Biochemist: The target is an Lrp/AsnC family transcriptional regulator from Thermococci: MLEAVLLIWGVRDEVLEKLPIKGHWLYGEYDFIAFLRFEDNKELEEFKRELHHLIGSEKFKIYPVKYSARKEPFQP

The starting antibody Fv, with heavy (HC) and light (LC) chains each numbered sequentially, is: VH: QVQLVQSGAEVKKPGASVKVSCKAFGYTFTDYFLHWVRQAPGQGLEWVGWINPESGSTNYAQKFQGRVTMTRDTSISTAYMELSRLRSDDTAVYYCARGRGYAPTRDRPDYWGQGTMVTVSS VL: DIQMTQSPSSVSASVGDRVTIACRASQSVGSRLNWYQQRPGKAPQLLIYAASKLESGVPSRFSGSGSGTDFTLTINSLQPEDFATYYCQQSTLLSITFGGGTKLEIK

The two are predicted to dock like this:
Amino acid sequence: MLEAVLLIWGVRDEVLEKLPIKGHWLYGEYDFIAFLRFEDNKELEEFKRELHHLIGSEKFKIYPVKYSARKEPFQP
Amino acid sequence: QVQLVQSGAEVKKPGASVKVSCKAFGYTFTDYFLHWVRQAPGQGLEWVGWINPESGSTNYAQKFQGRVTMTRDTSISTAYMELSRLRSDDTAVYYCARGRGYAPTRDRPDYWGQGTMVTVSS
Amino acid sequence: DIQMTQSPSSVSASVGDRVTIACRASQSVGSRLNWYQQRPGKAPQLLIYAASKLESGVPSRFSGSGSGTDFTLTINSLQPEDFATYYCQQSTLLSITFGGGTKLEIK
């Protein structure tokens, strides 16, 4: 089980709304953040390829989680 | 226990509309995408679309664009699928099914409602 | 849209037989291919996800293989409860698609 953070920027809202990815819209230099879980690295790499095909690799970055201070994403 | 409970069977005339409901129990409704899938008698499974219950965002199969509307009411953990301009080949069992949450790249509906039979007779 | 083609559309077999069901996608889906079992009058149940991974509680006589466009579901040593219809299902970021189904009947 792999946990990761996805950041997306420079992508139109209507494109992001059609992605079946639960996340949060941001103010600032990034447009969207999501917290992802993958069964293994193969699934992560397939997700990266599919997302690259849809929006381009320069429009997102995926950061594997090293440690968590909390089990859940921040909830305001 | 995760459970999806759907509204009862419907009989409609061609040209009418039908609205099927799907009430979720045993999990946080807004954390998971919800799929609608139909099955005509003796036929295979056909994906209709999904809704993100948190945002209300939807995506429909091309075949259903312009005739289907998926909505939800988060206060009662209930999703709806409305199909308009019904014709006889819309006769089917309509299922709601819960997708997986955070990374739907492996979206695989894991909990299914009991199904709602919609009959369209001329 | 991605088309999913299953073969055969039906198969007759006996308890104890080994059965293989094929699924082909019109374009690559990587390993994003799931298998479902549907008994008459019941909703589908997930058997295999990510082409080859068994869902919790699924007997080990079920196995899946393949990647890209060509996938198989294999049932080793059929049991009476295995007579059902089987569907493959692909998943992309935007949509899902089911195959046409394979009905497994008792010989």

Structural biologist: Every structure and binding outcome here is a computational prediction, and none comes from an experiment.

Biochemist: What does HC R106K do in CDR-H3?

Structural biologist: Predicted binding is reduced, so the arginine stays. It lies against target E43 and forms salt bridges with E43 and E46. Lysine keeps the charge but cannot be placed reliably. Arginine's broader guanidinium group may be better at spanning neighbouring carboxylates.

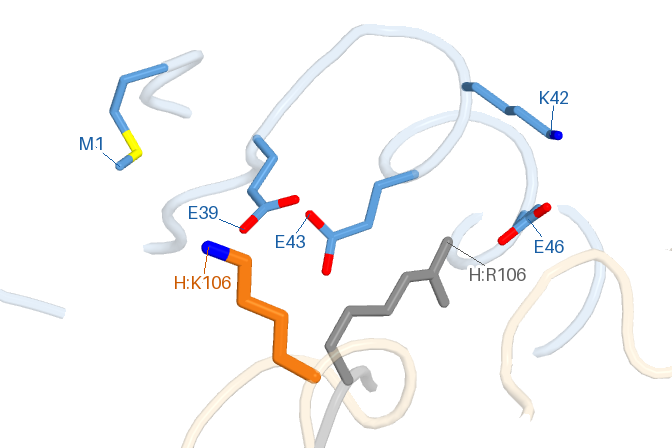
HC R106K, with the old side chain gray, the new one orange, and target M1, E39, K42, E43 and E46 blue. Only one of the repeated predictions is pictured each time, with dashes for its possible hydrogen bonds; the text counts only contacts that most of the models share.

Biochemist: And HC R100L, in the same loop?

Structural biologist: Predicted binding is essentially unchanged, and the substitution is not kept. Neither side chain makes a lasting contact with the target here, which probably explains why removing the charge matters little.

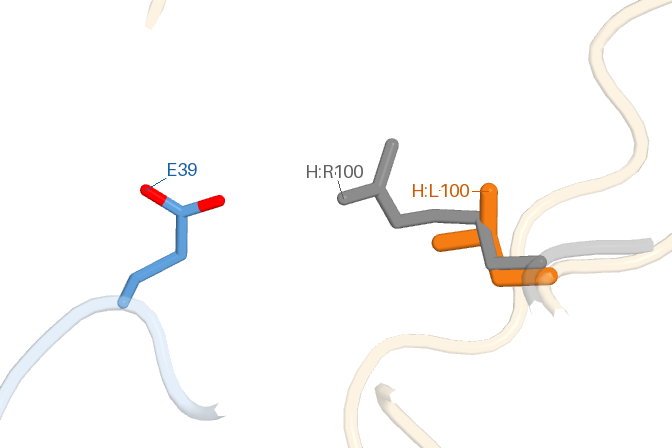
HC R100L, shown with target E39.

Biochemist: How does LC G30E fare in CDR-L1?

Structural biologist: It outperforms the start by a wide margin in silico and becomes the best design so far. Glycine only grazes target E46, whereas glutamate rests against it and forms a salt bridge with R49 on the same helix. That pairing apparently outweighs the nearby like charge of E46. Salt bridges also appear from HC R100 to target E43 and from HC R106 to target D40.

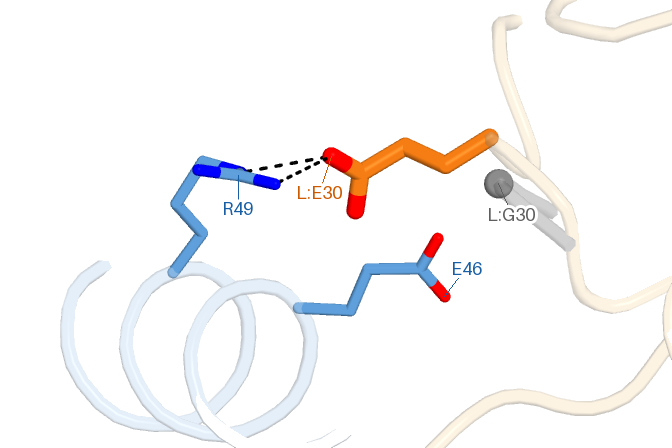
LC G30E beside target E46 and R49.

Biochemist: What about its neighbour, LC S31N?

Structural biologist: Predicted binding is sharply reduced, so serine remains. It hydrogen-bonds to target E46 through both backbone and side chain, while asparagine hardly reaches that residue. The backbone hydrogen bond from HC T30 to target K22 also disappears. The longer amide probably cannot reproduce the small hydroxyl's geometry.

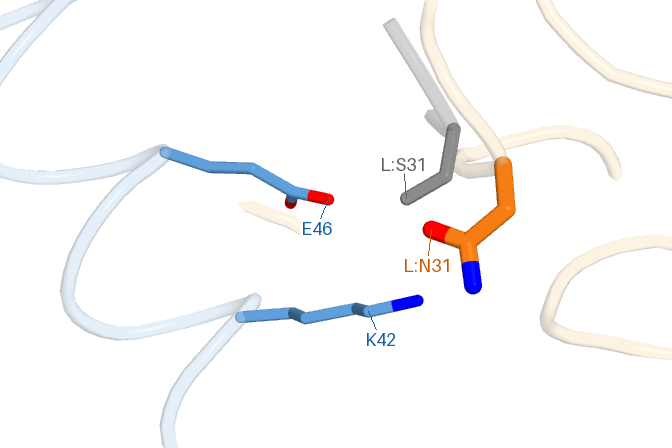
LC S31N with target K42 and E46.

Biochemist: What happens with LC E30H?

Structural biologist: This variant underperforms badly in silico and is dropped. Histidine still lies against target E46 but lacks the bridge to R49, suggesting that charge matters more than filling the space. HC T30 also loses its hydrogen bond to target K22, and HC R106 its bridge to target D40.

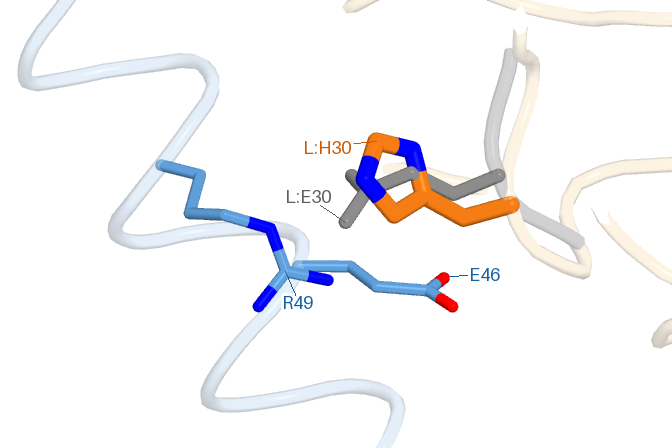
LC E30H alongside target E46 and R49.

Biochemist: And the combination HC P104Y + HC R106P + LC E30G?

Structural biologist: Predicted binding is reduced, and none is retained. At HC 104, tyrosine exchanges proline's contact with target P20 for F38, E43 and F47. However, proline at HC 106 gives up bridges to target E39 and D40, glycine at LC 30 gives up target R49, and HC T105 leaves target F47. The lost charge pairs may outweigh the new packing, though the effects cannot be separated.

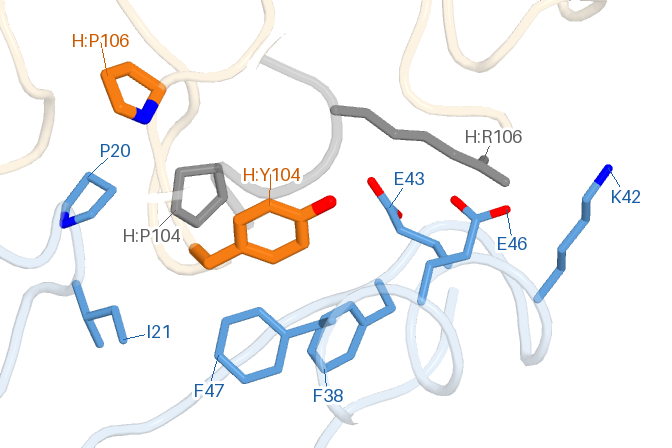
HC P104Y + HC R106P among target residues including P20, F38, E43 and F47.

Biochemist: Does HC N52D in CDR-H2 change anything?

Structural biologist: It performs about like the best design so far in silico, so asparagine stays. Asparagine has no stable target contact, and aspartate gains a salt bridge with target K22. But HC D31 loses its own bridge to that lysine, so one partner seems simply to replace another.

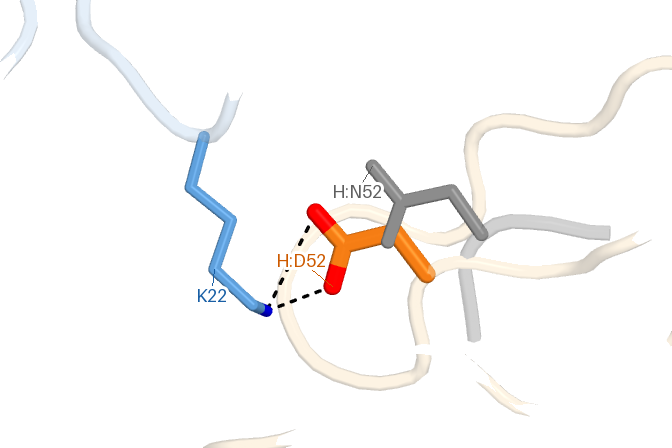
HC N52D next to target K22.

Biochemist: How about HC W50Y + HC Y102S + HC T105Y?

Structural biologist: Together they underperform in silico and are discarded. Tryptophan at HC 50 covers target K18, L19 and P20, while tyrosine offers just a hydrogen bond to the K18 backbone. Serine at HC 102 loses glancing contacts with target F35, L36 and R37. Tyrosine at HC 105 adds target F38 and E43 to the F47 contact, but HC R106 loses target D40. Reduced aromatic coverage of the target loop is one possible cause, although no substitution is isolated.

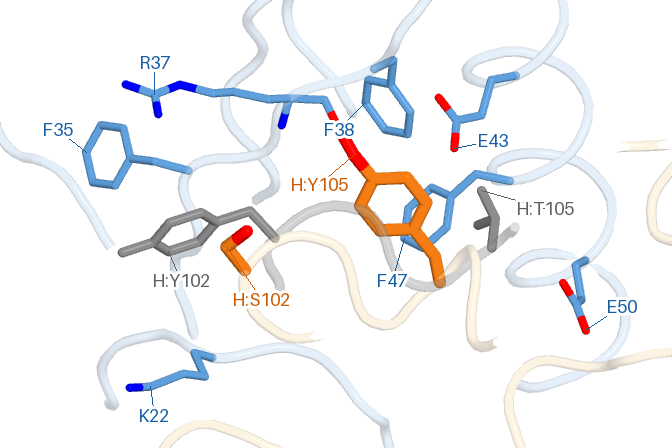
HC T105Y + HC Y102S with target residues including F35, R37, F38, E43 and F47.

Biochemist: What comes of HC S57N + HC G101T + HC D107L?

Structural biologist: Predicted binding is improved, and all three are carried forward. In CDR-H2, asparagine settles against target E17, which serine only brushed. The two CDR-H3 positions have no persistent target contact before or after. LC Y49 gains a hydrogen bond to target E39, while the bridges from HC R100 to target E43 and HC R106 to target D40 vanish. Removing an aspartate might suit this acidic surface, but no single change can take the credit.

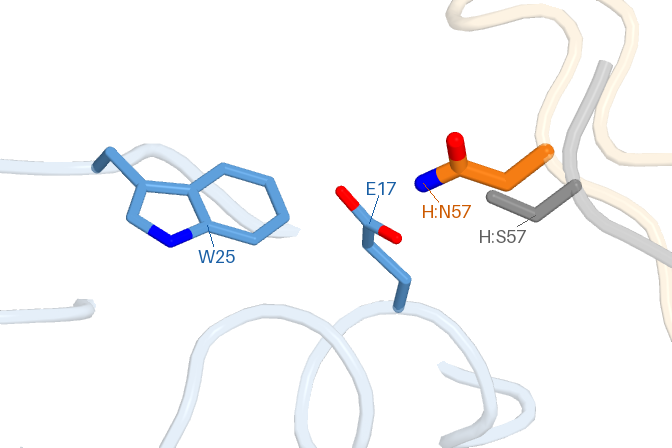
HC S57N with target E17 and W25.

Biochemist: What is the result of LC R32K in CDR-L1?

Structural biologist: It underperforms the best design so far in silico and is set aside. Arginine bridges target E46 and E50, whereas lysine reaches only E50. HC N59 also loses contact with target K18. New contacts from HC Y102 to target E39 and LC T92 to target E50 apparently do not compensate.

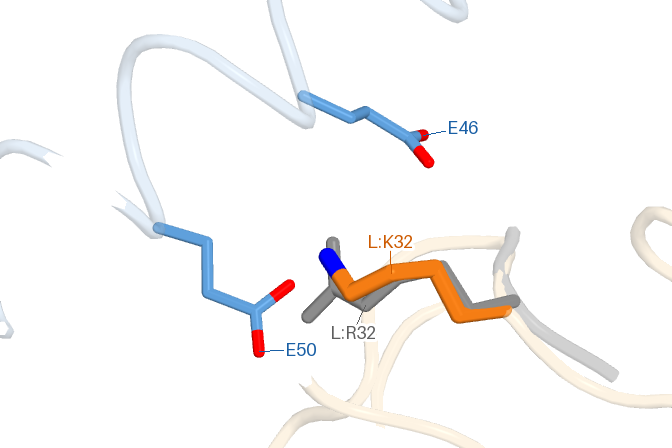
LC R32K beside target E46 and E50.

Biochemist: And HC P104Q in CDR-H3?

Structural biologist: Predicted binding is improved, making this the best design so far. Proline by now sits against target I21, F38 and F47, yet glutamine holds no steady contact. Instead, HC Y102 gains packing against target P20 and I21 and a backbone-to-backbone hydrogen bond with P20. Meanwhile HC F33 loses target I21, and HC W50 loses target L19 and P20. Removing proline's constraint may let the loop seat its tyrosine better.

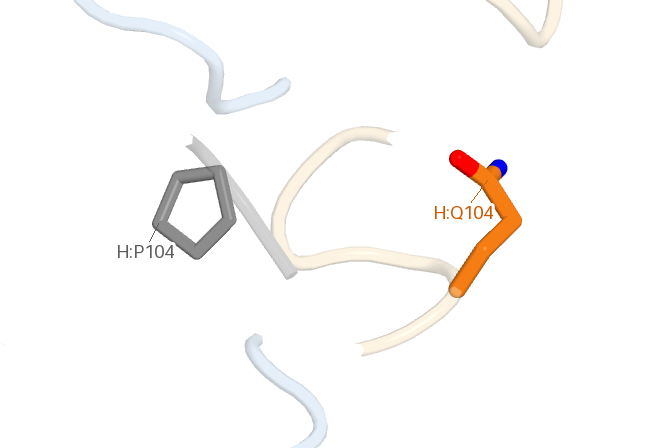
HC P104Q, with the old binder laid onto the new pose and no target residue close enough to draw.

Biochemist: What does LC R32K do on this background?

Structural biologist: This time predicted binding is about unchanged, and arginine is retained. Lysine again keeps the bridge to target E50 and loses E46. The cost seems to depend on the surrounding interface, and these contacts do not explain the difference.

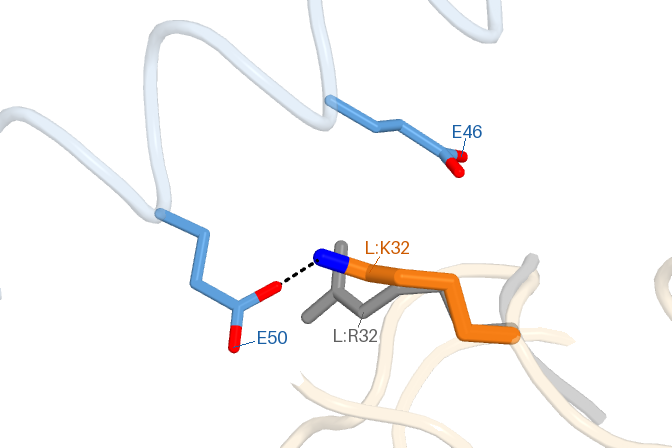
LC R32K on this background, with target E46 and E50.

Biochemist: How does LC E30Y turn out?

Structural biologist: Predicted binding is greatly reduced, so glutamate stays. Tyrosine lies against target E46 and E50 but forfeits the R49 bridge. LC S31 gains a hydrogen bond to target K42, while HC Y102 loses its backbone bond to target R37 and its packing with F38 and E43. As with histidine, a ring seems a poor replacement for the negative charge.

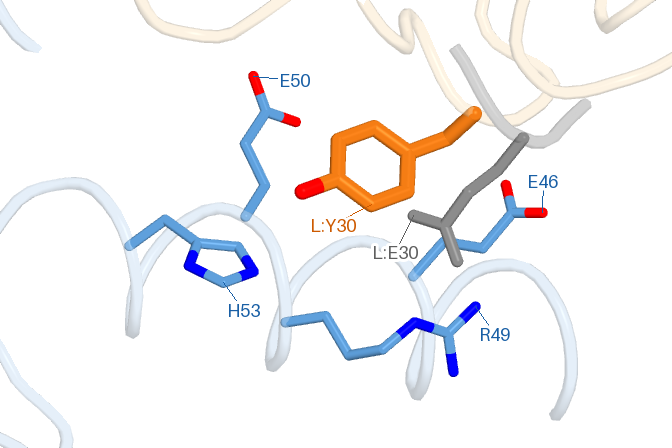
LC E30Y among target E46, R49, E50 and H53.

Biochemist: What about HC R106P by itself?

Structural biologist: The variant underperforms in silico and is not adopted. Arginine here bridges target E39, D40 and E43, with a backbone hydrogen bond to E43 as well. Proline, which has neither a charge nor a backbone NH, merely skims E43. HC Y102 also trades target R37, F38 and E43 for a hydrogen bond to E50, while HC W50 regains target L19 and P20. Taken with the lysine result, this suggests that the acidic cluster prefers arginine.

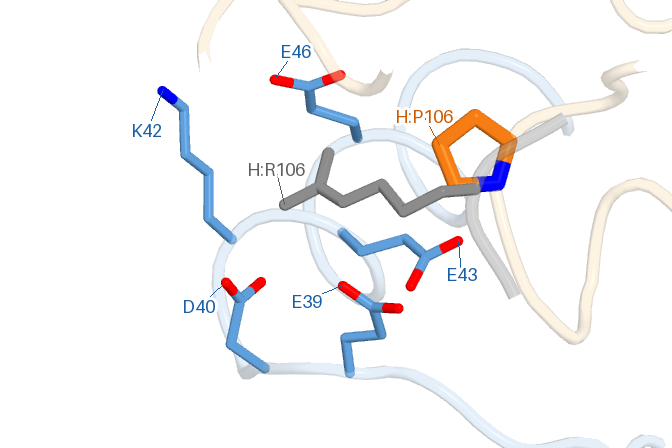
HC R106P with target E39, D40, K42, E43 and E46.

Biochemist: And HC T105A + LC S31P + LC R32K?

Structural biologist: Predicted binding falls steeply, and the set is rejected. Beforehand, HC T105 rests on target R37, F38 and E39, LC S31 hydrogen-bonds to target E46, and LC R32 bridges target E46 and E50. The variant's pose is too uncertain to assign new contacts. Proline cannot donate serine's hydrogen bonds, which makes it a suspect, but its effect is not isolated.

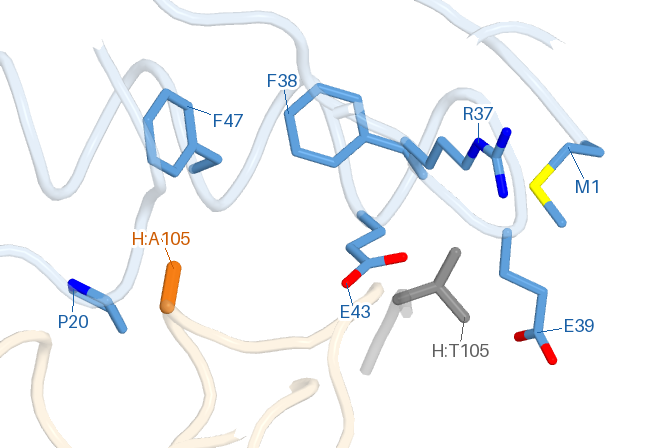
HC T105A, with the variant laid onto the earlier design's pose, near target residues including R37, F38 and E39.

Biochemist: What does LC R32Y give?

Structural biologist: It heavily underperforms in silico, leaving arginine in place. Tyrosine touches target E46 and hydrogen-bonds to the F47 backbone, but the bridges to E46 and E50 are gone. HC Y102 also loses its backbone bond to target P20 and its packing with F38 and E43. HC R106 picks up target E50 and HC W50 regains target L19 and P20, evidently not enough. Lysine's milder effects suggest that positive charge matters here.

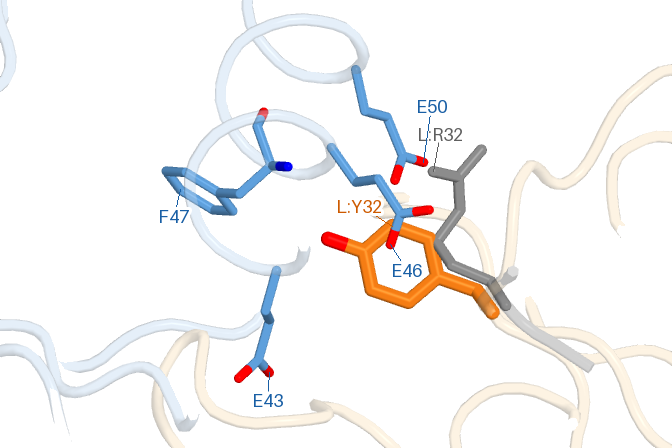
LC R32Y with target E43, E46, F47 and E50.

Biochemist: How does HC T105S compare?

Structural biologist: Predicted binding stays about level, and threonine is kept. Serine preserves the contacts with target strand residues R37 and F38 while losing E39, so threonine's methyl group appears to contribute little.

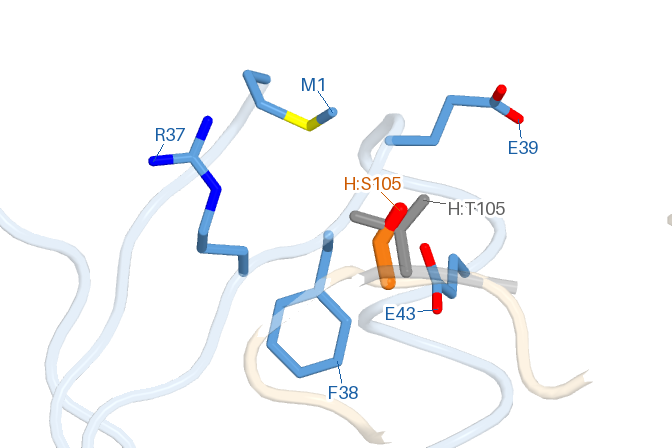
HC T105S beside target M1, R37, F38, E39 and E43.

Biochemist: And LC L93I in CDR-L3?

Structural biologist: Predicted binding is reduced, so leucine stays. Both isomers nestle against target L19, P20, F47, E50 and L51 and make a backbone hydrogen bond to E50, and isoleucine even adds L54. The contacts do not account for the loss, though branching nearer the backbone might fit less comfortably.

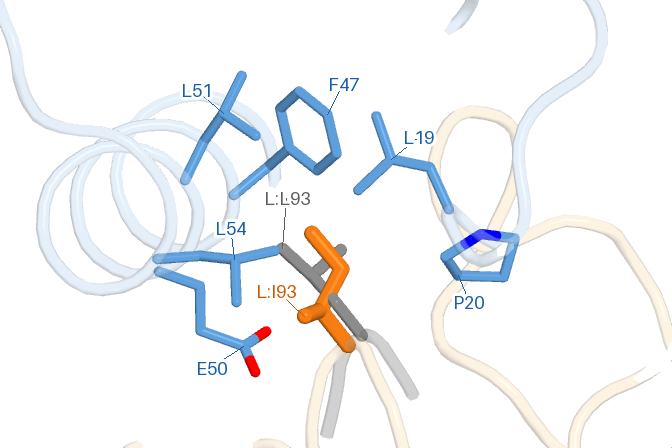
LC L93I among target L19, P20, F47, E50, L51 and L54.

Biochemist: Which design is best overall?

Structural biologist: The one carrying HC S57N + HC G101T + HC P104Q + HC D107L + LC G30E. It far outperforms the start in silico, and its interface is confidently modelled.

Its sequence is: VH: QVQLVQSGAEVKKPGASVKVSCKAFGYTFTDYFLHWVRQAPGQGLEWVGWINPESGNTNYAQKFQGRVTMTRDTSISTAYMELSRLRSDDTAVYYCARGRTYAQTRLRPDYWGQGTMVTVSS VL: DIQMTQSPSSVSASVGDRVTIACRASQSVESRLNWYQQRPGKAPQLLIYAASKLESGVPSRFSGSGSGTDFTLTINSLQPEDFATYYCQQSTLLSITFGGGTKLEIK

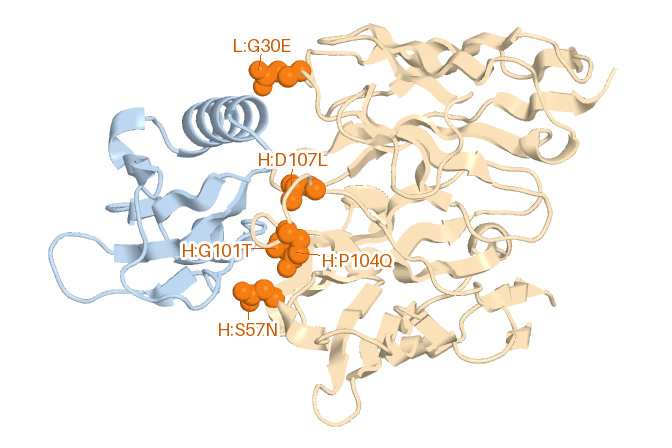
The whole final complex, with the target pale blue, the binder pale orange, and side chains that differ from the start as orange spheres.

Biochemist: What does this target want from a binder?

Structural biologist: The predictions favor matched charges along the target's largely acidic stretch from E39 to E50. That means arginine at HC 106 for target E39, D40 and E43, a positive residue at LC 32, preferably arginine, for target E46 and E50, and glutamate at LC 30 for target R49. Serine at LC 31 supplies close hydrogen bonds to target E46.

For the hydrophobic patch around target P20 and F47, they favor leucine at LC 93 and a CDR-H3 that lets HC Y102 pack there and bond to the target backbone, as it does with glutamine at HC 104. HC W50 covers target K18, while HC D31 and HC E54 already pair with target K22, where another acid brings no predicted gain. Either threonine or serine suits HC 105.

They disfavor rings at LC 30, asparagine at LC 31, tyrosine at LC 32 and proline at HC 106. Even conservative swaps, such as lysine at HC 106 or isoleucine at LC 93, reduce predicted binding, so side-chain shape appears to matter alongside charge.